Mutating a minibinder against a single-stranded DNA-binding protein

The target is the single-stranded DNA-binding protein of Corynebacterium.

Target sequence: MAYTTIVGTVGKDPELKFTNNGKAYTRVGIAWSERVKDRNGNWDDGPTVWVSATVFGKQAENLADSITKGMRVAATGHLKPETWASQQGEQTVFTMVADTIAPELTFHTAALTKPAAQQQPQQDVRNSAPPAGGNATDDQPPF

Starting binder, a 74-residue minibinder: GPSGSMSPEEAARLAKFLQPVLMIYELFGKDNLRKFLKQSGVSERRQKRIIDAIENPDKDEVYEAVDEVLKELQ

A model of the two together, with the target as the first chain:
Amino acid sequence: MAYTTIVGTVGKDPELKFTNNGKAYTRVGIAWSERVKDRNGNWDDGPTVWVSATVFGKQAENLADSITKGMRVAATGHLKPETWASQQGEQTVFTMVADTIAPELTFHTAALTKPAAQQQPQQDVRNSAPPAGGNATDDQPPF
Amino acid sequence: GPSGSMSPEEAARLAKFLQPVLMIYELFGKDNLRKFLKQSGVSERRQKRIIDAIENPDKDEVYEAVDEVLKELQ
Repeated sequence: MAYTTIVGTVGKDPELKFTNNGKAYTRVGIAWSERVKDRNGNWDDGPTVWVSATVFGKQAENLADSITKGMRVAATGHLKPETWASQQGEQTVFTMVADTIAPELTFHTAALTKPAAQQQPQQDVRNSAPPAGGNATDDQPPF
Repeated sequence: GPSGSMSPEEAARLAKFLQPVLMIYELFGKDNLRKFLKQSGVSERRQKRIIDAIENPDKDEVYEAVDEVLKELQ
């Protein structure tokens, strides 16, 4: 079982769900394709890789509020293949219980908001640092 | 549920292929399901039949459409 990080595109808006014991979870469909060169030297789309990534608890609640269809995400966890059905092995899908799913920012920016219970301006104070010393945002996270 | 006349092995194989079909539809939508089925070697006619069956909530028709695909892949 491979522990890895995958990067791909969210297929549909994640829906928040609950187990019988009331624990929050969501499943995120994550897919990617790579460009491949065929035997004739032409570029084509390779097969799409399909992943169902599950997260639990508070992260699931935050993901359901944050992630929408078409966003790029990085997901880290144990990746499990599910090989379907013919002996030819034509298609494999993957499942993951993800330790972390996060926005992947190669192509767009993000603005982060604290959950509704603590919506205070701590972020704004850090981002509003005076320019007297240039951008004074340090490399160290405050937590 | 399935129509219920298969061997236990055939029924398990059918259910196993149906699971990713439904997962792809649920998490990625019908256009991506069509892509998944195309990559699996499923004809355009059978792609349409599977998608129509899922969208017209007829569980027995979904099983029948998937069962036909599995028989072709053998």

Every structure and binding effect we discuss is computed, and none has been measured.

1. We begin with Y25->I and F28->L, both in the binder's first helix. Predicted affinity for this variant goes down. Binder F28 lies across the target's G11, G29, I30, A31 and W50, and the smaller leucine no longer reaches G11 or A31. Glycine and alanine leave a surface exposed, and a flat ring is a good shape to cover it. I25 gains a backbone hydrogen bond to target K12, which the tyrosine only grazed, while binder K35 loses its bond to target T48. The missing ring is a plausible cause, but the two mutations arrive together. The starting design remains the running best.

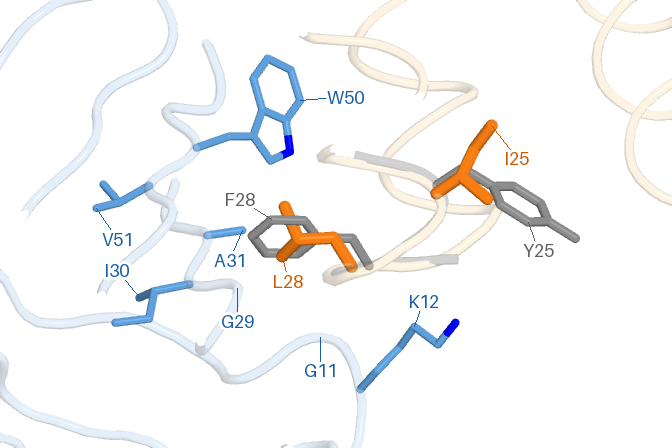
F28->L and Y25->I beside target G11, K12, G29, A31 and W50, with old side chains in gray, new ones in orange and target residues in blue. Each close-up shows one of several predicted models, with close polar atoms joined by dashes; only those that persist from model to model count as bonds in the text.

2. Next, still in the first helix, comes I24->R. Our model suggests that it severely hinders recognition of the target. The isoleucine rests against W50, a tryptophan on one of the target's strands. With arginine there, the model finds no convincing placement for the binder, so we have no new contacts to inspect. We can infer that a long, charged side chain fits badly where a compact hydrophobic one met the ring. We keep I24.

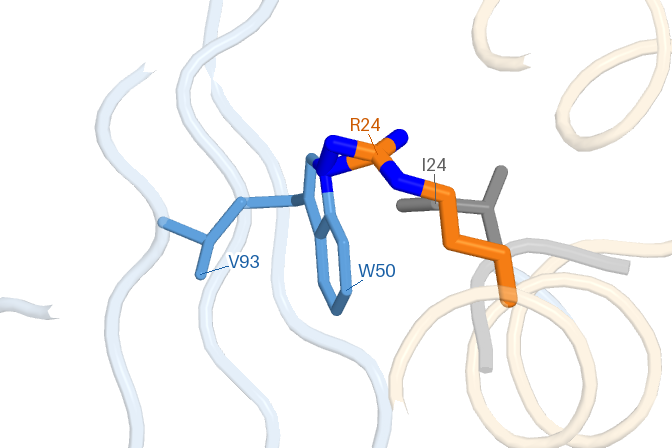
I24->R, shown with target W50 and V93.

3. Now we move one turn back along that helix, to P20->A. With this mutation, the binder's predicted affinity climbs. Proline sits against target W84 and V93, and alanine touches the same residues, so the contacts do not explain the gain. Proline lacks the amide hydrogen that helical hydrogen bonding needs, whereas alanine favors a helix, so the benefit may lie in a more regular backbone. This variant becomes the running best.

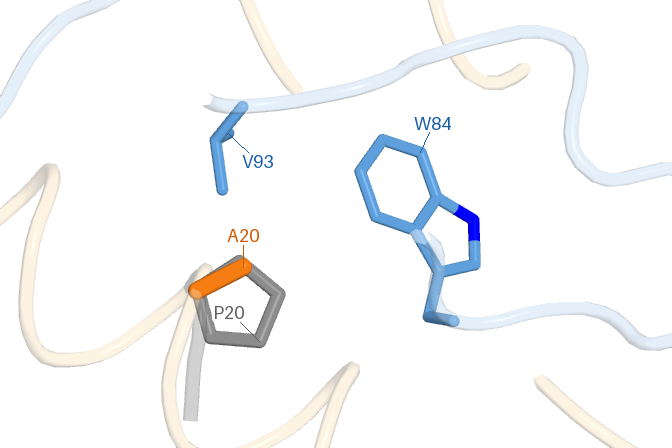
P20->A, shown with target W84 and V93.

4. Take Y25->F together with L27->F, near the end of the first helix. Predicted affinity for the pair goes down sharply. Position 25 just brushes target K12, with or without its hydroxyl. Binder L27 is far more involved: its backbone hydrogen-bonds to the backbone of target K12, and its side chain nestles against the target's R27, G29 and S52. Phenylalanine keeps the hydrogen bond but loses G29. That hints at a site too tight for a rigid ring, although we cannot clear Y25->F of blame. Neither mutation is kept.

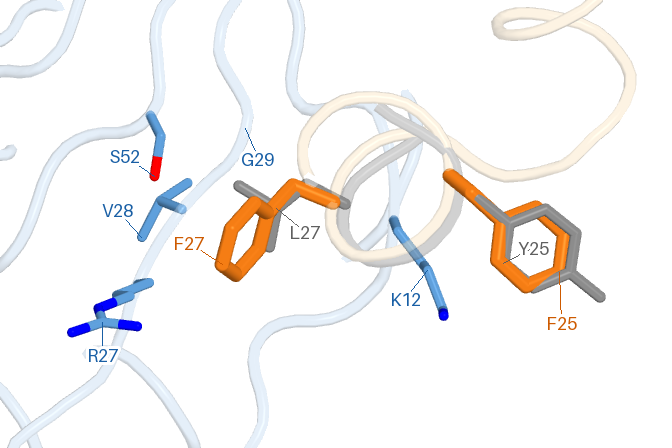
L27->F and Y25->F, shown with target K12, R27, G29 and S52.

5. Here we have L27->I on its own. The model suggests that it hinders recognition of the target. Isoleucine still meets target R27 and S52, but both the G29 contact and the backbone bond to K12 disappear. Elsewhere, binder F28 picks up target V51, and binder A20 lets go of target V93. Leucine and isoleucine are isomers, so hydrophobicity is evidently not enough. Branching next to the backbone probably changes how this end of the helix seats itself. Leucine stays.

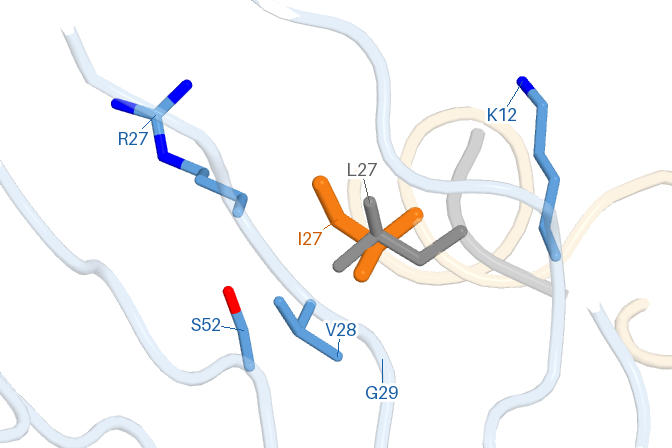
L27->I, shown with target K12, R27, G29 and S52.

6. This variant combines P57->E, in a binder loop, with L70->F, in the fourth helix. Where these are made, computed affinity climbs. Position 57 has no lasting contact with the target in either form. L70 only skims target W84, and F70 has no persistent partner there at all. Binder A20 also loses its contact with target V93. Nothing at the interface accounts for the improvement; an effect on the binder's own fold is possible, and we cannot assign it to either mutation. Both enter the running best.

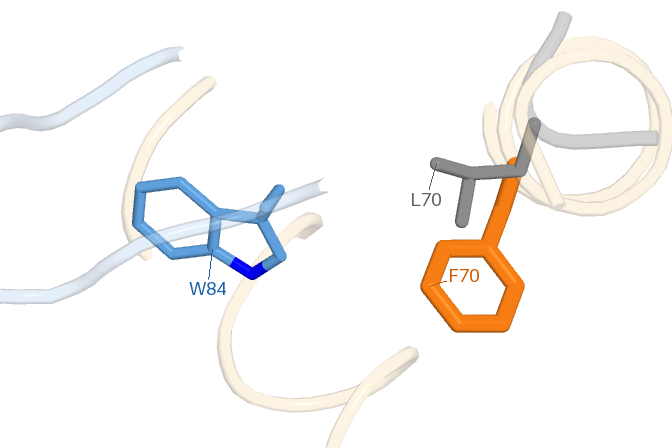
L70->F, shown with target W84.

7. We turn to R13->K in the first helix and K35->L in the second. Predicted affinity stays about the same. Binder R13 lightly touches target W84 and A85, and lysine retains only the faint contact with W84. Binder K35 hydrogen-bonds to target T48 and leans on W50. Leucine cannot make that bond, but it still lies against the tryptophan. The T48 bond therefore looks dispensable, perhaps because water can satisfy such polar groups nearly as well. The running best is unchanged.

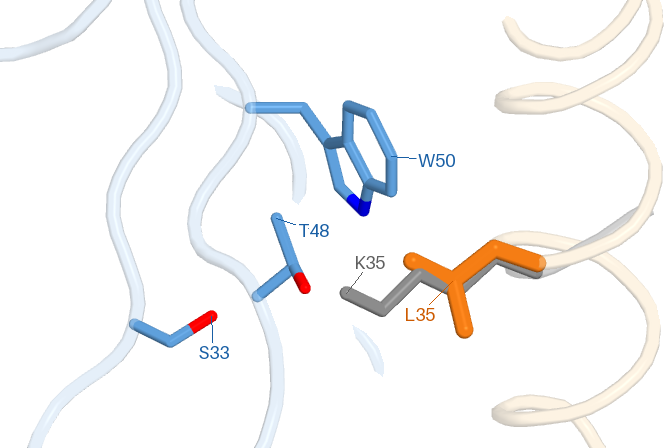
K35->L, shown with target S33, T48 and W50.

8. Now consider F28->R and L73->R, the latter at the end of the fourth helix. Our model suggests that they badly hinder recognition of the target. It cannot settle on a bound arrangement. Beforehand, binder L73 only brushes target A85, S86 and Q87, while F28 covers the patch around target G29, A31 and W50. Burying a charge on that largely nonpolar surface would be costly, which makes F28->R the likelier culprit, though it is not tested alone. We take neither forward.

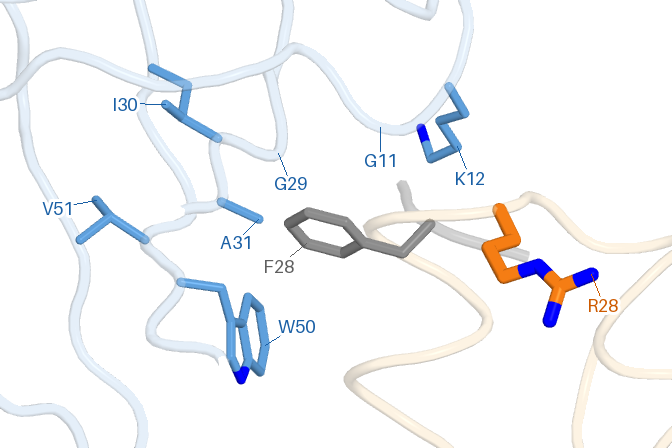
F28->R, shown with target G11, G29, I30, A31 and W50.

9. This time we have I24->V, S40->I and V69->A, in the first, second and fourth helices respectively. With all three in place, the binder's modelled affinity climbs. Valine keeps the contact with target W50, so position 24 can accept a smaller hydrophobic residue, in contrast to the arginine we saw earlier. At position 40, serine's hydrogen bond to target Q91 gives way to isoleucine packing against the same residue. Position 69 stays out of regular contact, and binder A20 regains target V93. A snugger nonpolar fit is a reasonable reading, but no single mutation can claim the gain. All three join the running best.

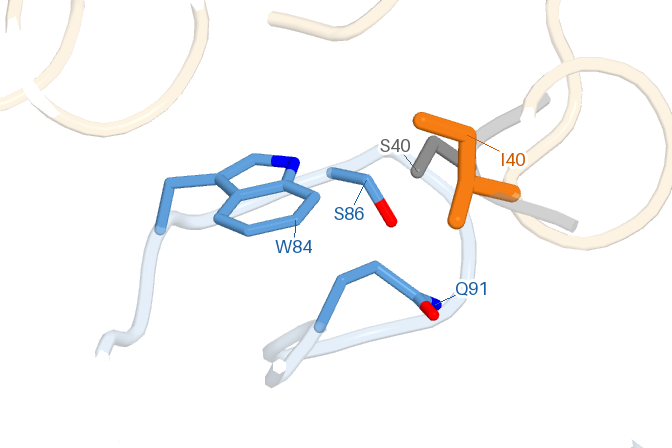
S40->I, shown with target W84, S86 and Q91.

10. Next are S5->N, in the binder's opening loop, and I51->V, in its third helix. Predicted affinity for this variant is essentially the same. Neither position engages the target consistently, before or after. At the binder's tail, Q74 loses a hydrogen bond to the backbone of target A85, with no evident cost. This is what we might expect of mild substitutions away from the interface, and we leave them behind.

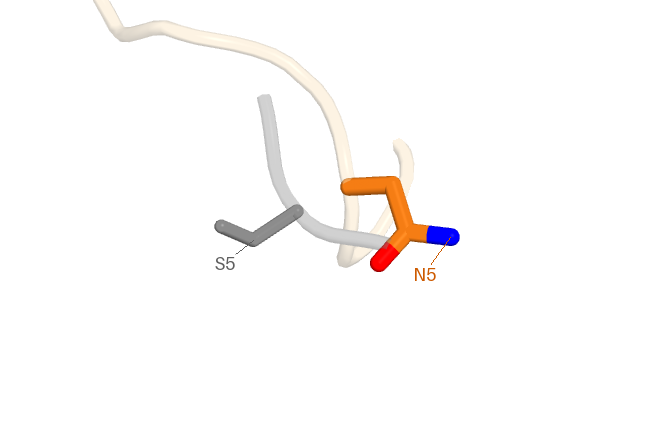
S5->N, with no target residue near enough to be drawn.

11. We come to A20->T, with E72->D and L73->F in the fourth helix. The model suggests that this combination hinders recognition of the target. Threonine keeps target W84 but loses V93. In the running best, binder E72 and L73 both make backbone hydrogen bonds with target Q87; now D72 falls out of contact and F73 rests on S86. The first helix changes partners too. Binder K16 gains target E82 and W84, but M23 loses target V93 and V24 loses target W50. Binder E26 gives up its bond to target K12 and approaches the like charge of target E15. Threonine, branched and less suited to a helix than alanine, may contribute, but so may the other two mutations. The running best stands.

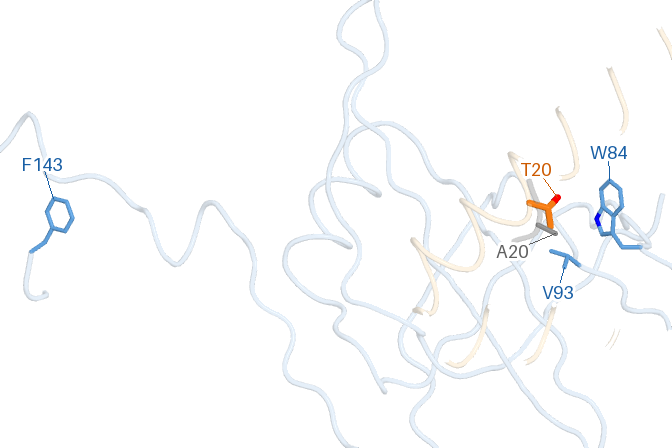
A20->T, shown with target W84, V93 and F143.

12. Here two tyrosines go in, through M23->Y and L73->Y. Where they are introduced, expected affinity drops steeply. Binder M23, in the first helix, fits among target S52, V93 and F143, and tyrosine holds on to none of them. Y73 exchanges the backbone bond with target Q87 for contact with S86. Binder V24 also loses target W50, and binder Q74 loses its bond to target A85. Flexible methionine can probably follow a contour that a stiff ring cannot, though position 73 may share the responsibility. Both mutations are dropped.

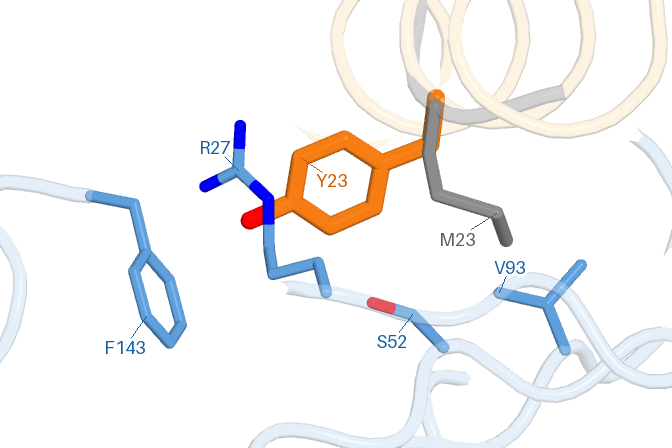
M23->Y, shown with target R27, S52, V93 and F143.

13. Now we make L27->Y and F28->M, along with Q39->M in the second helix. Predicted affinity goes down a long way. No reliable complex emerges, so we can only consider what is removed. Binder L27 and F28 together cover the strand around target G29. Binder Q39 lies against target P47 and T48 and hydrogen-bonds to the T48 backbone, something methionine's side chain is poorly equipped to do. Any of these changes could matter, and we keep the running best.

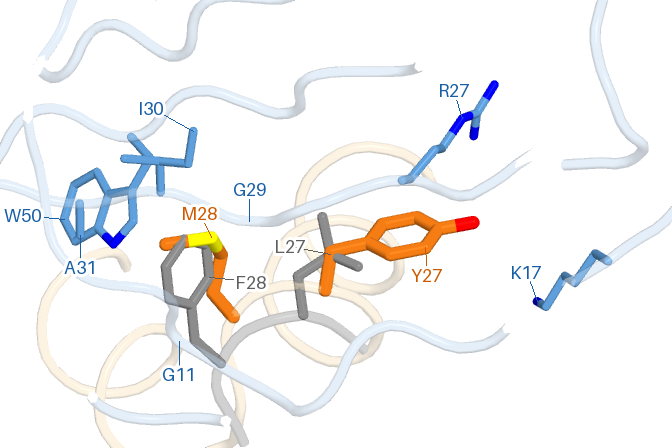
F28->M and L27->Y, shown with target G11, R27, G29, A31 and W50.

14. The next pair is Y25->D and F28->N. Our model suggests that it strongly hinders recognition of the target. Aspartate, like tyrosine, makes only glancing contact with target K12, and no salt bridge appears. Asparagine still reaches target G11 and W50 but leaves G29, I30 and A31 uncovered. A small polar amide seems a poor substitute for the phenyl ring. Still, every variant at position 25 has also fared worse, so the tyrosine may have a role that its contacts do not reveal. Neither change is adopted.

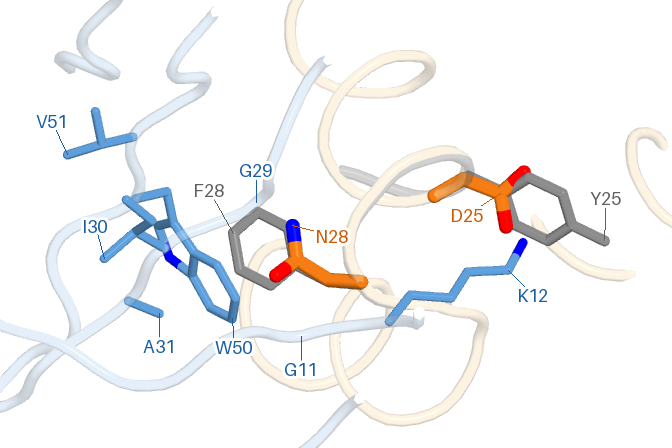
F28->N and Y25->D, shown with target G11, K12, G29, I30, A31 and W50.

15. Let us look at N32->H, in the second helix. With this mutation, predicted affinity is roughly preserved. Asparagine sits against target W50; histidine hydrogen-bonds to it, and binder Q39 now touches that tryptophan as well. The position apparently accepts either polar side chain, and an added hydrogen bond need not bring a net benefit. N32 stays in the running best.

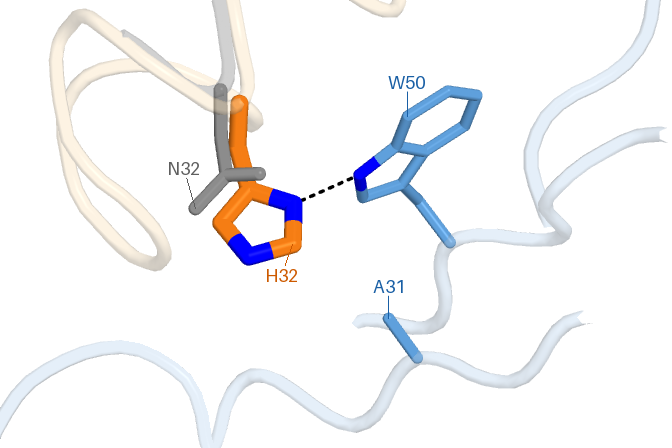
N32->H, shown with target A31 and W50.

16. Back in the first helix, we try Q19->N and E26->Q. Predicted affinity for the variant stays much the same. The shorter N19 no longer reaches target F143. Binder E26 forms salt bridges with the target's K17 and R27 and a backbone hydrogen bond to K12, whereas neutral glutamine merely grazes K12. That is a striking loss for so little effect. Possibly these charge pairs earn little more than it costs to strip their water away. We stay with the running best.

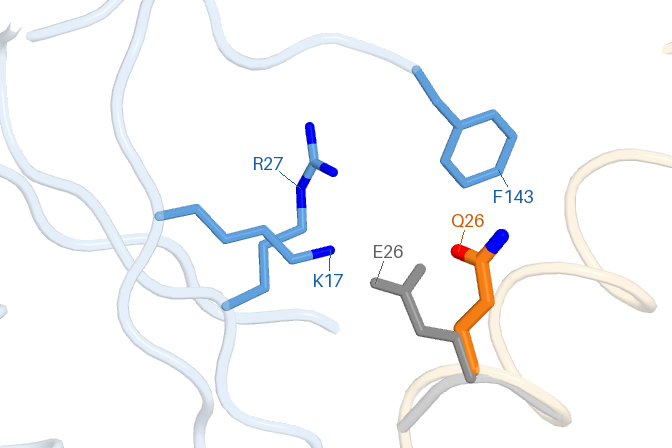
E26->Q, shown with target K17, R27 and F143.

17. This variant carries F17->V, L27->N and K35->L. The model suggests that together they hinder recognition of the target. Binder V17 still contacts target W84, and L35 still contacts W50, though without the bond to T48. Binder N27 hydrogen-bonds to target S52 but gives up leucine's packing and the backbone bond to K12. Elsewhere, binder K16 bonds to the backbone of target T83, binder F28 gains target V51, and binder Q74 loses target A85. Since K35->L appeared in a neutral variant earlier, suspicion falls on position 27, with the smaller residue at 17 also a candidate. None of these is kept.

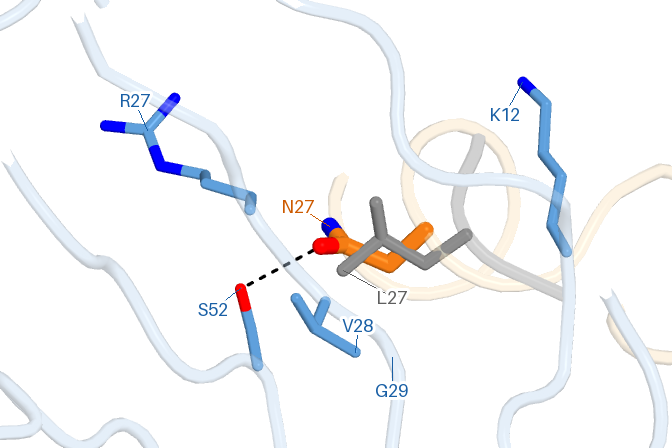
L27->N, shown with target K12, R27, G29 and S52.

The best design overall is variant 9, which carries P20->A, I24->V, S40->I, P57->E, V69->A and L70->F. It is predicted to bind far better than the starting design, and its interface is modelled with confidence.

Final sequence: GPSGSMSPEEAARLAKFLQAVLMVYELFGKDNLRKFLKQIGVSERRQKRIIDAIENEDKDEVYEAVDEAFKELQ

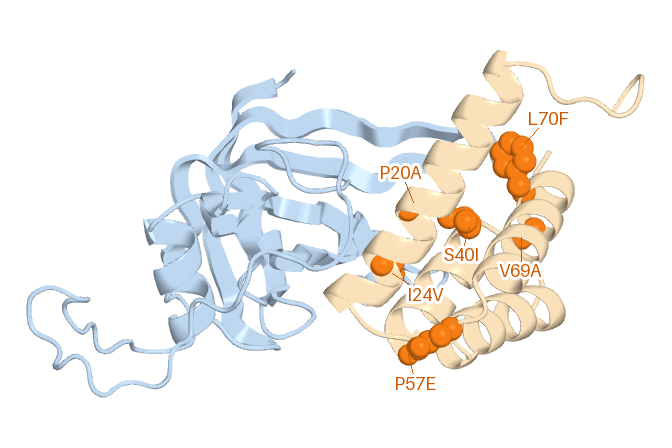
The whole final complex, with the target in pale blue, the binder in pale orange and the side chains that differ from the start as orange spheres.

So what does this target want from a binder? The predictions favor a close, mostly hydrophobic fit of the first two helices against its strands. At binder position 27 they favor leucine, lying on target R27, G29 and S52 with its backbone bonded to K12; even isoleucine does worse. At 28 they favor phenylalanine spread over target G29, A31 and W50, although its replacements always came with other mutations. Position 24 suits a compact hydrophobic residue against W50, position 23 a flexible methionine beside V93, and position 20 an alanine facing W84. Binder F17 against target W84, F36 against W50, W84 and V93, and I40 against Q91 complete the nonpolar surface, though their separate contributions are untested.

The polar contacts of binder Q19, E26 and K35 appear more negotiable, and extra hydrogen bonds bring no assured gain in predicted affinity. The predictions argue against arginine at 24 and proline at 20. With less certainty, they also argue against charged or small polar residues at 28, aromatic rings at 23 or 27, and replacing Y25 or L73.